Reading a VH/VL interface against a basic, aromatic patch on a WYL domain-containing protein

How does an antibody hold a surface that is both strongly basic and rich in aromatic rings? That is the problem at this site on the WYL domain-containing protein from Shouchella. Lysines and arginines call for acidic partners, while the tyrosines and phenylalanine between them call for flat or greasy ones, and the two kinds of side chain have to fit side by side. Everything below, structures and outcomes alike, comes from a prediction model; no assay has measured any of it.

Target sequence: MMIRLLNRAATEQGRVELIYEAKNKKLTQREVTVYTVTETHVFCYCHLKNAYRAFALDHILSCAWLTNKRGNRSLIG
Starting antibody, VH then VL: VH: QVQLQESGPGLVKPSETLSLTCTVSGGLIRYYPWSWIRQPPGKGLEWIGYIFSLEITDYNPSLKSRVTISVDTAKNQFSLNLNSVTAADTAVYYCARADWFESENDGDILSIAVWGQGTPVTVSS VL: DIVMTQSPLSLPVTPGEPASMSCRSSQSLVDSDGDTLLDWYLQKPGQSPQLLIYLASDRASGVSDRFSGSGSGTNFTLKISRVEAEDVGVYYCMQGLELPPTFGPGTKVDIK

Predicted complex (target, then binder):
Amino acid sequence: MMIRLLNRAATEQGRVELIYEAKNKKLTQREVTVYTVTETHVFCYCHLKNAYRAFALDHILSCAWLTNKRGNRSLIG
Amino acid sequence: QVQLQESGPGLVKPSETLSLTCTVSGGLIRYYPWSWIRQPPGKGLEWIGYIFSLEITDYNPSLKSRVTISVDTAKNQFSLNLNSVTAADTAVYYCARADWFESENDGDILSIAVWGQGTPVTVSS
Amino acid sequence: DIVMTQSPLSLPVTPGEPASMSCRSSQSLVDSDGDTLLDWYLQKPGQSPQLLIYLASDRASGVSDRFSGSGSGTNFTLKISRVEAEDVGVYYCMQGLELPPTFGPGTKVDIK
Repeated sequence: MMIRLLNRAATEQGRVELIYEAKNKKLTQREVTVYTVTETHVFCYCHLKNAYRAFALDHILSCAWLTNKRGNRSLIG
Repeated sequence: QVQLQESGPGLVKPSETLSLTCTVSGGLIRYYPWSWIRQPPGKGLEWIGYIFSLEITDYNPSLKSRVTISVDTAKNQFSLNLNSVTAADTAVYYCARADWFESENDGDILSIAVWGQGTPVTVSS
Repeated sequence: DIVMTQSPLSLPVTPGEPASMSCRSSQSLVDSDGDTLLDWYLQKPGQSPQLLIYLASDRASGVSDRFSGSGSGTNFTLKISRVEAEDVGVYYCMQGLELPPTFGPGTKVDIK
């Protein structure tokens, strides 16, 4: 389910909320615009940081659509 | 081992379009962010822009109205077009690959890791 | 845009001795997770720049451990523990916190 949401977000350049576990085990919340999903990572613009980031798929604990003009609200996780 | 090589005319007339191409060898263009950076004679470095995912661009606001970066996957190349050049656009132009670097605290961050040799461009009548 | 400054602009060095140079930013380069988004690049004479340090203190692959980066907030230092002739060139710091990324004016390192 998560990979399908992320792939759709990449196609639509949709805005998504990620809950991510960093390597130091800290949990973070990110609002991102998704550009690319690979086999191992999602490449995004991170709105909290105003910067590009790549997030490892196996460290994403949950993701959800954010309500805006690009898409309907969706909850996963 | 990835290698980058800039090519294009070394001399461009004022008001014309500067067009440069970066040929990428030893790696695939698809998954990396690609960049152009320039260095005017005797001066420091200025970032021109990035291109991600073959089509998603972000440009230096100082150049945004005149710049386009694009990719040709069949040739494994990306290109820079800078419109309406003046003498102020005289510089060495570098193409580069931005790489992702691991952070303990966050997702991976970008730094400009692989640079081409640079190609000098003079804007003159 | 974040303004980057460097000192000294010219740094004469003696091979075998340590060297140190500074970089300063117009605002903190520490992001909300504690990462410091500062890079150091070396441009040797007649060459393109090469990445030395990212995240203020992490050495890029293949970079000698003679190079070390440090700093917090708005003040950063690059040190060379023992200068070699191949270290000659211009050292640039760059902030990666905000677009557009911006470079300092460089510190030119030359043998005395």

Numbering simply counts along each chain as shown, so it is not an antibody scheme such as Kabat. In the starting model, VH Trp100 lies against target Phe43, Tyr52, Arg53 and Ala54, and VH Phe52 covers target Tyr35 and Tyr52. Around them, VH Glu102 pairs with target Lys23, VH Asp106 with target Arg30, Lys49 and Arg53, and VL Asp31 and Asp33 with the same basic group. Each mutant below is compared with the template, meaning the best design up to that point.

The first mutant carries VH Asp106→Glu, in CDR-H3. The aspartate forms salt bridges with target Arg30, Lys49 and Arg53. The substitution is predicted to weaken binding, and the template stays as it was. Glu106 keeps the bridges to Arg30 and Lys49 but loses the one to Arg53, while its longer chain now touches target Thr28 and Phe55. The likely reason is size: the charge is unchanged, but the extra length seems to suit this crowded basic pocket less well.

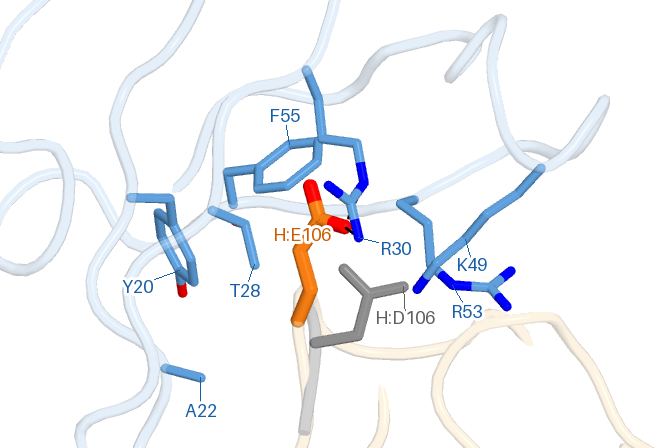
VH Asp106→Glu, with the old side chain in gray, the new one in orange and target residues in blue, including Arg30, Lys49 and Arg53. Throughout, dashed lines are the polar contacts of just the one model drawn; the discussion ignores those that don't recur across predictions.

The next mutant pairs VH Tyr31→Ser in CDR-H1 with VL Pro101→Tyr in CDR-L3. Tyr31 rests against target Thr38, while Pro101 has no lasting contact with the target. Predicted affinity increases, and both substitutions enter the template. Ser31 makes only a glancing approach to target Phe43, whereas VL Tyr101 now stacks its bulk against target Tyr52. An added aromatic contact is a plausible reason, but the two changes were never separated, so neither can claim the gain.

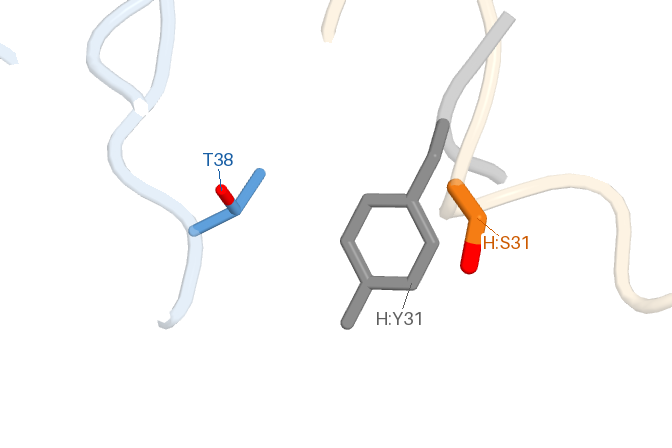
VH Tyr31→Ser, shown with target Thr38.

Now VH Pro33→Leu, also in CDR-H1, where the proline has no steady partner on the target. This one is computed to be unfavorable, so the template keeps Pro33. Leu33 does gain contact with target Tyr52, yet VH Asp58 loses its hydrogen bond to that same tyrosine and VH Ser53 loses one to the backbone of target Tyr35. Perhaps the larger side chain gains less in greasy contact than its neighbors give up in polar ones.

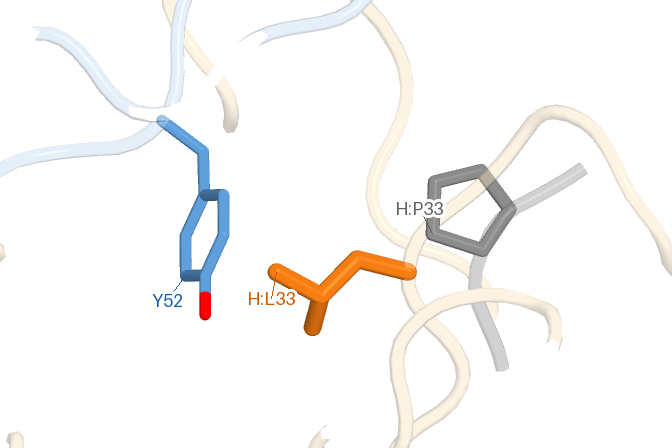
VH Pro33→Leu, shown with target Tyr52.

In CDR-L1, VL Asp35→Glu changes an aspartate that forms a salt bridge with target Arg53. Predicted affinity is essentially unchanged, and the substitution is not carried forward. Glu35 holds the same salt bridge, so the likely explanation is that a negative charge matters here more than the exact length of the side chain that bears it.

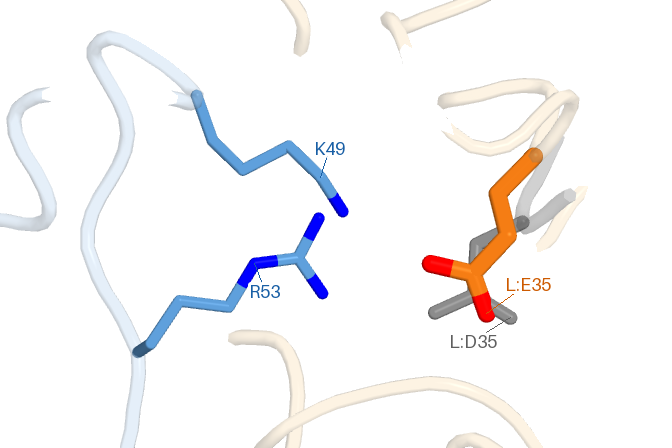
VL Asp35→Glu, shown with target Lys49 and Arg53.

The same position is then tested with VL Asp35→Tyr, replacing the acid that pairs with target Arg53 by a bulky neutral ring. The mutant is predicted to destabilize the complex severely, and Asp35 stays. The model no longer places the antibody with confidence, so there are no new contacts worth reading. Losing the negative charge beside an arginine is a reasonable suspect, since glutamate, which keeps it, is tolerated.

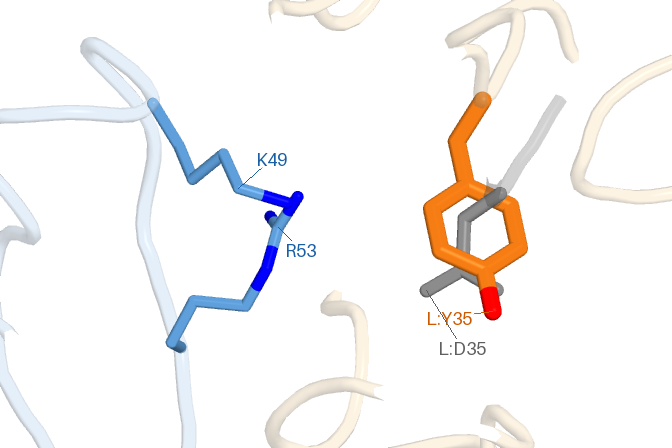
VL Asp35→Tyr, shown with target Lys49 and Arg53.

VL Leu97→Val shortens a CDR-L3 side chain that only brushes target Asn50 and Ala51. The substitution is predicted to weaken binding by a large margin, and the template is kept. Val97 has no steady contact with the target, but so slight a contact to begin with does not explain so large a loss. The cause may lie within the antibody, which these contacts cannot show.

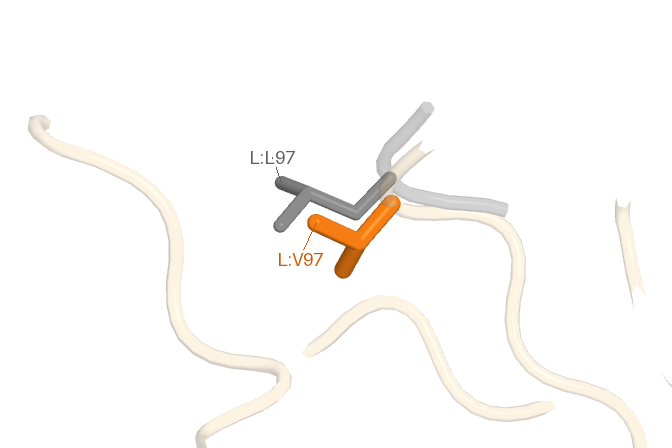
VL Leu97→Val, with no target residue close enough to be drawn.

VL Asp58→Asn, in CDR-L2, removes a negative charge from a residue that has no steady contact with the target. It is computed to be favorable, and Asn58 joins the template. The asparagine does not reach the target either, and no other contact changes, so the interface offers no explanation for the gain.

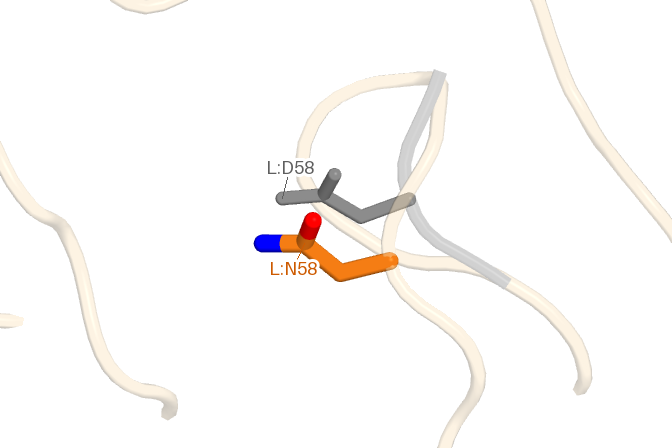
VL Asp58→Asn, with no target residue close enough to be drawn.

VH Ile29→Lys, in CDR-H1, swaps a greasy side chain for a charged one, again at a position without a steady target contact. The mutant is predicted to stabilize the complex strongly, and Lys29 is carried forward. Lysine itself still touches nothing on the target. Elsewhere, VH Asp58 forms a salt bridge with target Arg73, VH Glu55 hydrogen-bonds target Gln13 and VH Ser31 meets target Phe43, while VH Ser53 loses its hydrogen bond to the backbone of Tyr35. Any benefit is probably indirect, and the contacts do not settle how it arises.

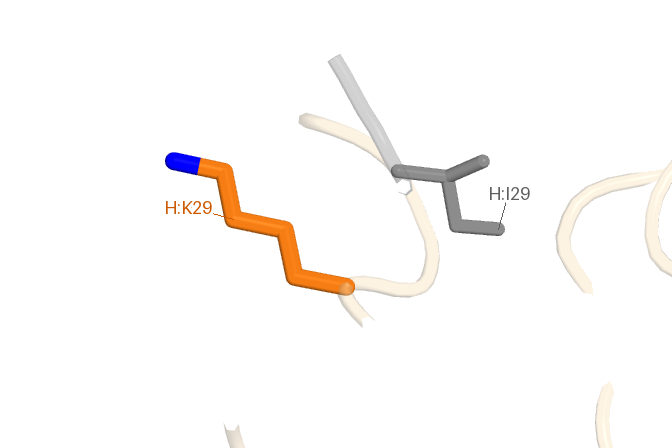
VH Ile29→Lys, with no target residue close enough to be drawn.

Another double mutant combines VH Arg30→His in CDR-H1 with VH Ile56→Tyr in CDR-H2. Arg30 skims target Thr36, and Ile56 sits against target Tyr35 and Leu75. Together they leave predicted affinity about where it was, and neither is adopted. His30 still only skims Thr36. Tyr56 keeps Tyr35 and adds contact and a hydrogen bond with target Gln13, but Leu75 is lost, as is the Glu55 bond to Gln13. The exchange looks roughly even, which would fit the flat result.

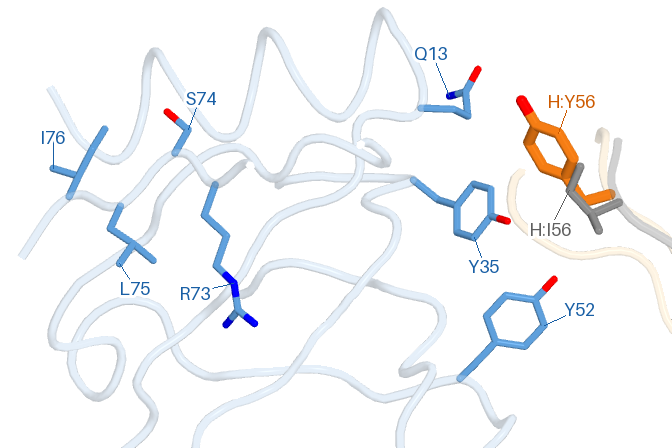
VH Ile56→Tyr, shown with target residues including Gln13, Tyr35 and Leu75.

In CDR-H3, VH Leu110→Glu replaces a greasy side chain that lies against target Tyr52. The substitution is computed to be neither favorable nor unfavorable to any clear degree, and Leu110 remains. Glu110 has no steady target contact, and the salt bridge between VH Asp58 and target Arg73 also disappears. Leu110 is probably a minor contributor, since Tyr52 is still covered by other aromatic residues.

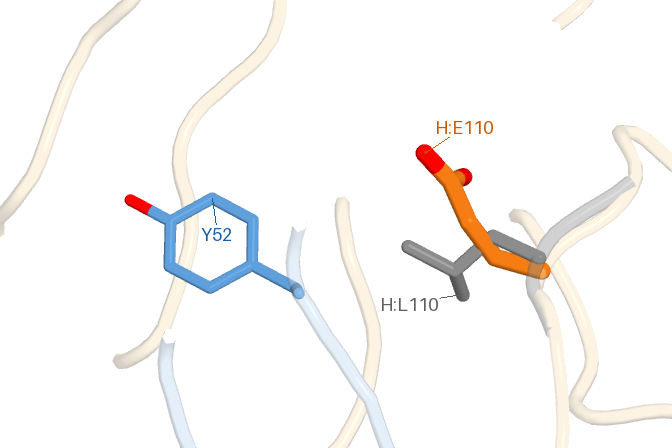
VH Leu110→Glu, shown with target Tyr52.

VH Glu55→His, in CDR-H2, changes a residue that hydrogen-bonds target Gln13. Binding is predicted to be neither strengthened nor weakened noticeably, so Glu55 is kept. His55 makes a hydrogen bond to the same glutamine, although the Asp58 bridge to Arg73 is lost again. Gln13 is polar but uncharged, so a polar partner of either kind appears to serve.

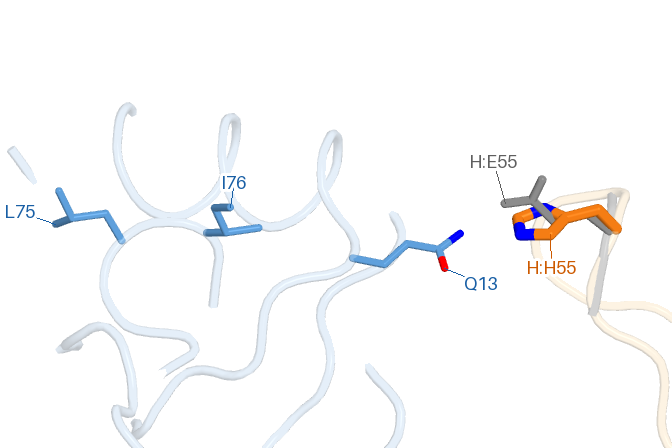
VH Glu55→His, shown with target residues including Gln13 and Leu75.

The next mutant joins VH Ser31→Ile in CDR-H1 to VH Gly107→Ile in CDR-H3. Ser31 touches target Phe43, and Gly107 passes lightly over target Tyr20, Arg30, Arg53, Ala54 and Phe55. Predicted affinity decreases sharply, and the template is unchanged. Ile31 and Ile107 both gain contact, the latter with Tyr20, Arg53 and Phe55, but VH Glu104 loses its contacts with target Lys23. Added bulk in a tight spot may be to blame, though the pair cannot be untangled.

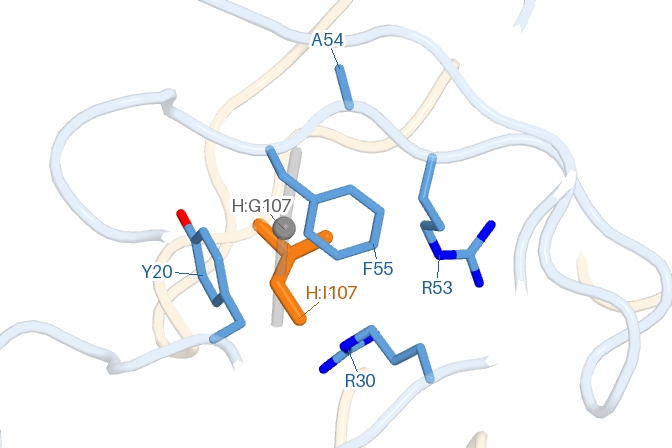
VH Gly107→Ile, shown with target residues including Tyr20, Arg53 and Phe55.

Two CDR-H2 residues change together in VH Phe52→Glu with VH Asp58→Asn. Phe52 lies against target Tyr35 and Tyr52, and Asp58 forms the salt bridge with target Arg73. The mutant is predicted to destabilize the complex badly, and neither substitution is kept. Glu52 holds on to Tyr52, partly through a hydrogen bond, but loses Tyr35; Asn58 has no steady contact, and VH Tyr50 comes away from Tyr52. Replacing an aromatic ring with a charge between two tyrosines probably hurts, but the share due to Asn58 is unknown.

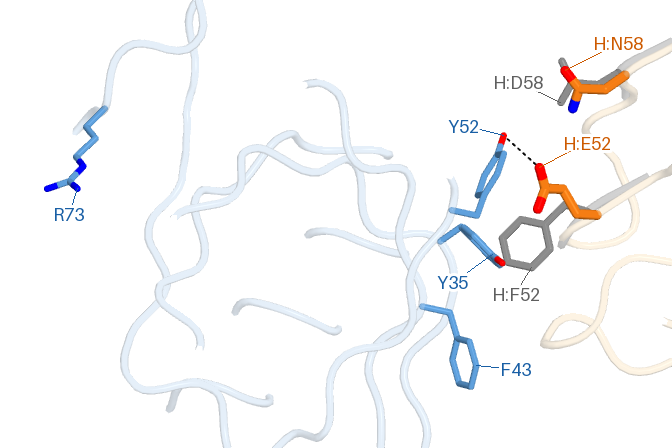
VH Phe52→Glu and VH Asp58→Asn, shown with target residues including Tyr35, Tyr52 and Arg73.

VH Ser103→Gly trims a CDR-H3 side chain that is only marginally in touch with target Lys23. It is computed to be strongly unfavorable, and Ser103 stays. Gly103 sits just as marginally. Next to it, VH Glu104 gains a salt bridge with Lys23 but loses its backbone pairing there, and the Asp58 bridge to Arg73 goes. This reshuffling does not clearly account for so large a drop.

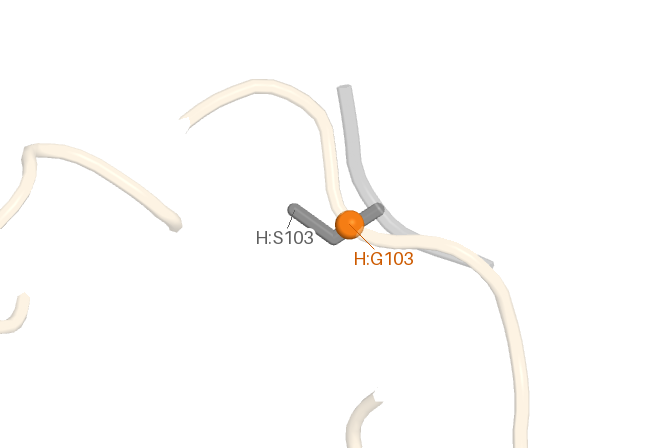
VH Ser103→Gly, with no target residue close enough to be drawn.

VH Phe52→Leu is paired with VH Ile109→Val, in CDR-H3. Phe52 again spans target Tyr35 and Tyr52, while Ile109 rests on target Arg53. Together they are predicted to weaken binding, and the template holds. Leu52 still meets Tyr52 but not Tyr35, and Val109 keeps its place on Arg53. Losing the aromatic ring at 52 is the likelier cause, given that Val109 keeps its contact, but this remains a guess.

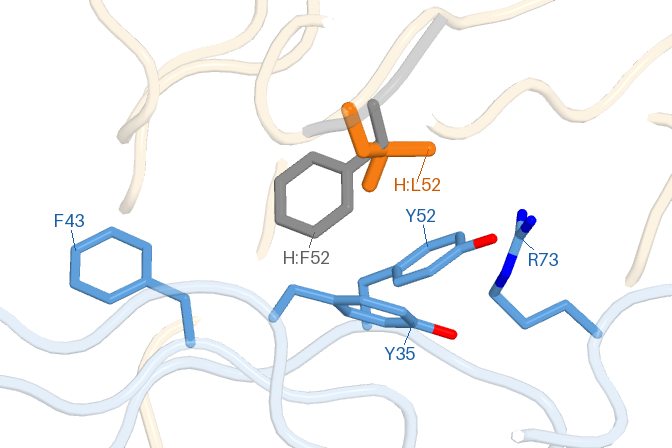
VH Phe52→Leu, shown with target residues including Tyr35 and Tyr52.

VH Ser53→Ile, in CDR-H2, enlarges a small polar residue that sits against target Tyr35. Predicted affinity barely moves, and the serine is retained. Ile53 still touches Tyr35, but VH Phe52 no longer does, so one greasy contact may simply stand in for another.

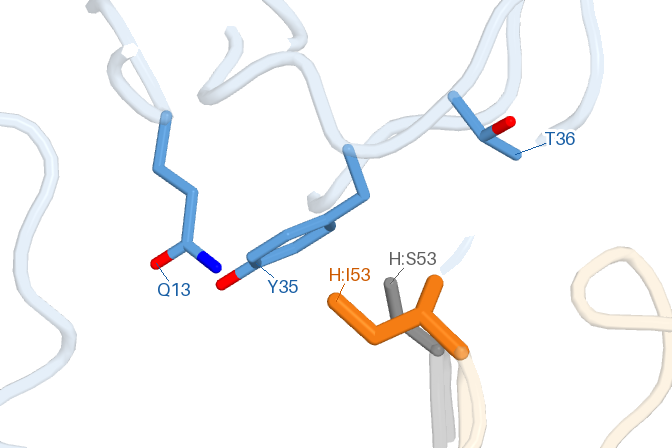
VH Ser53→Ile, shown with target Gln13, Tyr35 and Thr36.

VH Ser53→Ala takes the hydroxyl away from that same residue and leaves its contact with target Tyr35 to be tested. The complex is predicted to be neither stabilized nor destabilized to a meaningful degree, and Ser53 stays in the template. Ala53 keeps touching Tyr35, and VH Arg30 now hydrogen-bonds the backbone of Tyr35, while the Asp58 bridge to Arg73 drops out. With both alanine and isoleucine tolerated, the hydroxyl seems dispensable.

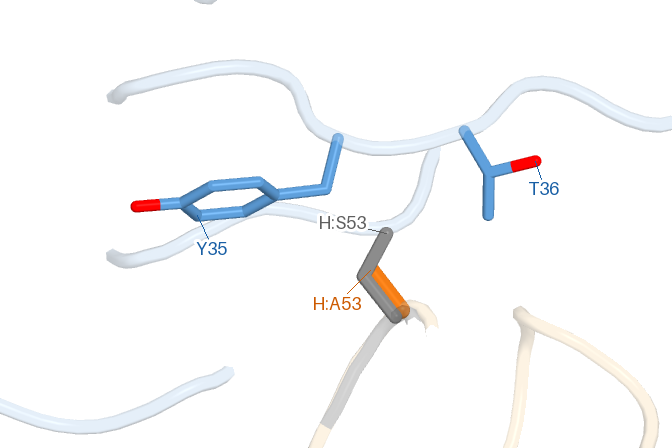
VH Ser53→Ala, shown with target Tyr35 and Thr36.

The best design overall is therefore the starting antibody with VH Tyr31→Ser, VH Ile29→Lys, VL Pro101→Tyr and VL Asp58→Asn, and its predicted improvement over the start is large.

Final antibody, VH then VL: VH: QVQLQESGPGLVKPSETLSLTCTVSGGLKRSYPWSWIRQPPGKGLEWIGYIFSLEITDYNPSLKSRVTISVDTAKNQFSLNLNSVTAADTAVYYCARADWFESENDGDILSIAVWGQGTPVTVSS VL: DIVMTQSPLSLPVTPGEPASMSCRSSQSLVDSDGDTLLDWYLQKPGQSPQLLIYLASNRASGVSDRFSGSGSGTNFTLKISRVEAEDVGVYYCMQGLELPYTFGPGTKVDIK

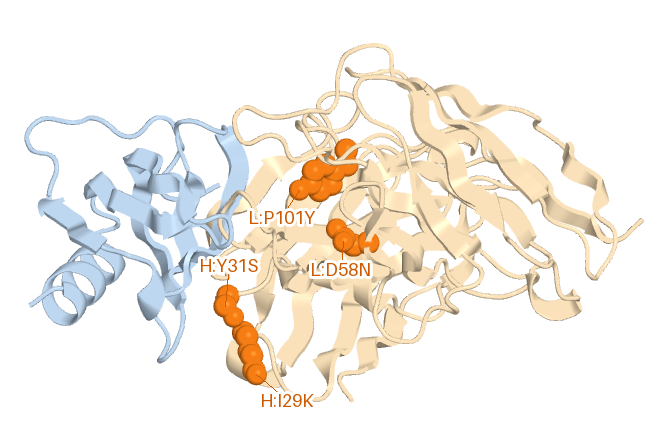
The whole final complex, with the target in pale blue, the binder in pale orange and the side chains that differ from the start as orange spheres.

What does this target want from a binder? The predictions favor acidic side chains facing its basic cluster. Aspartate at VH 106 does better than glutamate against Arg30, Lys49 and Arg53, while at VL 35 either acid serves and tyrosine does not. They also favor an aromatic residue at VH 52, over Tyr35 and Tyr52: both replacements there fare worse, although each came with a second change. VH Trp100 makes the broadest aromatic contact in the model but was never varied, so its importance is only inferred. Other positions are forgiving: VH 53 accepts small or greasy residues, VH 55 accepts glutamate or histidine, and VH 110 tolerates even a change from greasy to charged. The Asp58 bridge to Arg73 vanishes in several mutants whose predicted affinity hardly shifts, so it looks like a bonus rather than an anchor. The predictions advise against leucine at VH 33, glycine at VH 103 and valine at VL 97, and suggest caution about bulk at VH 31 and 107, which were enlarged only together. Finally, two of the gains, at VH 29 and VL 58, come from residues that never touch the target, so positions outside the contact surface deserve testing too.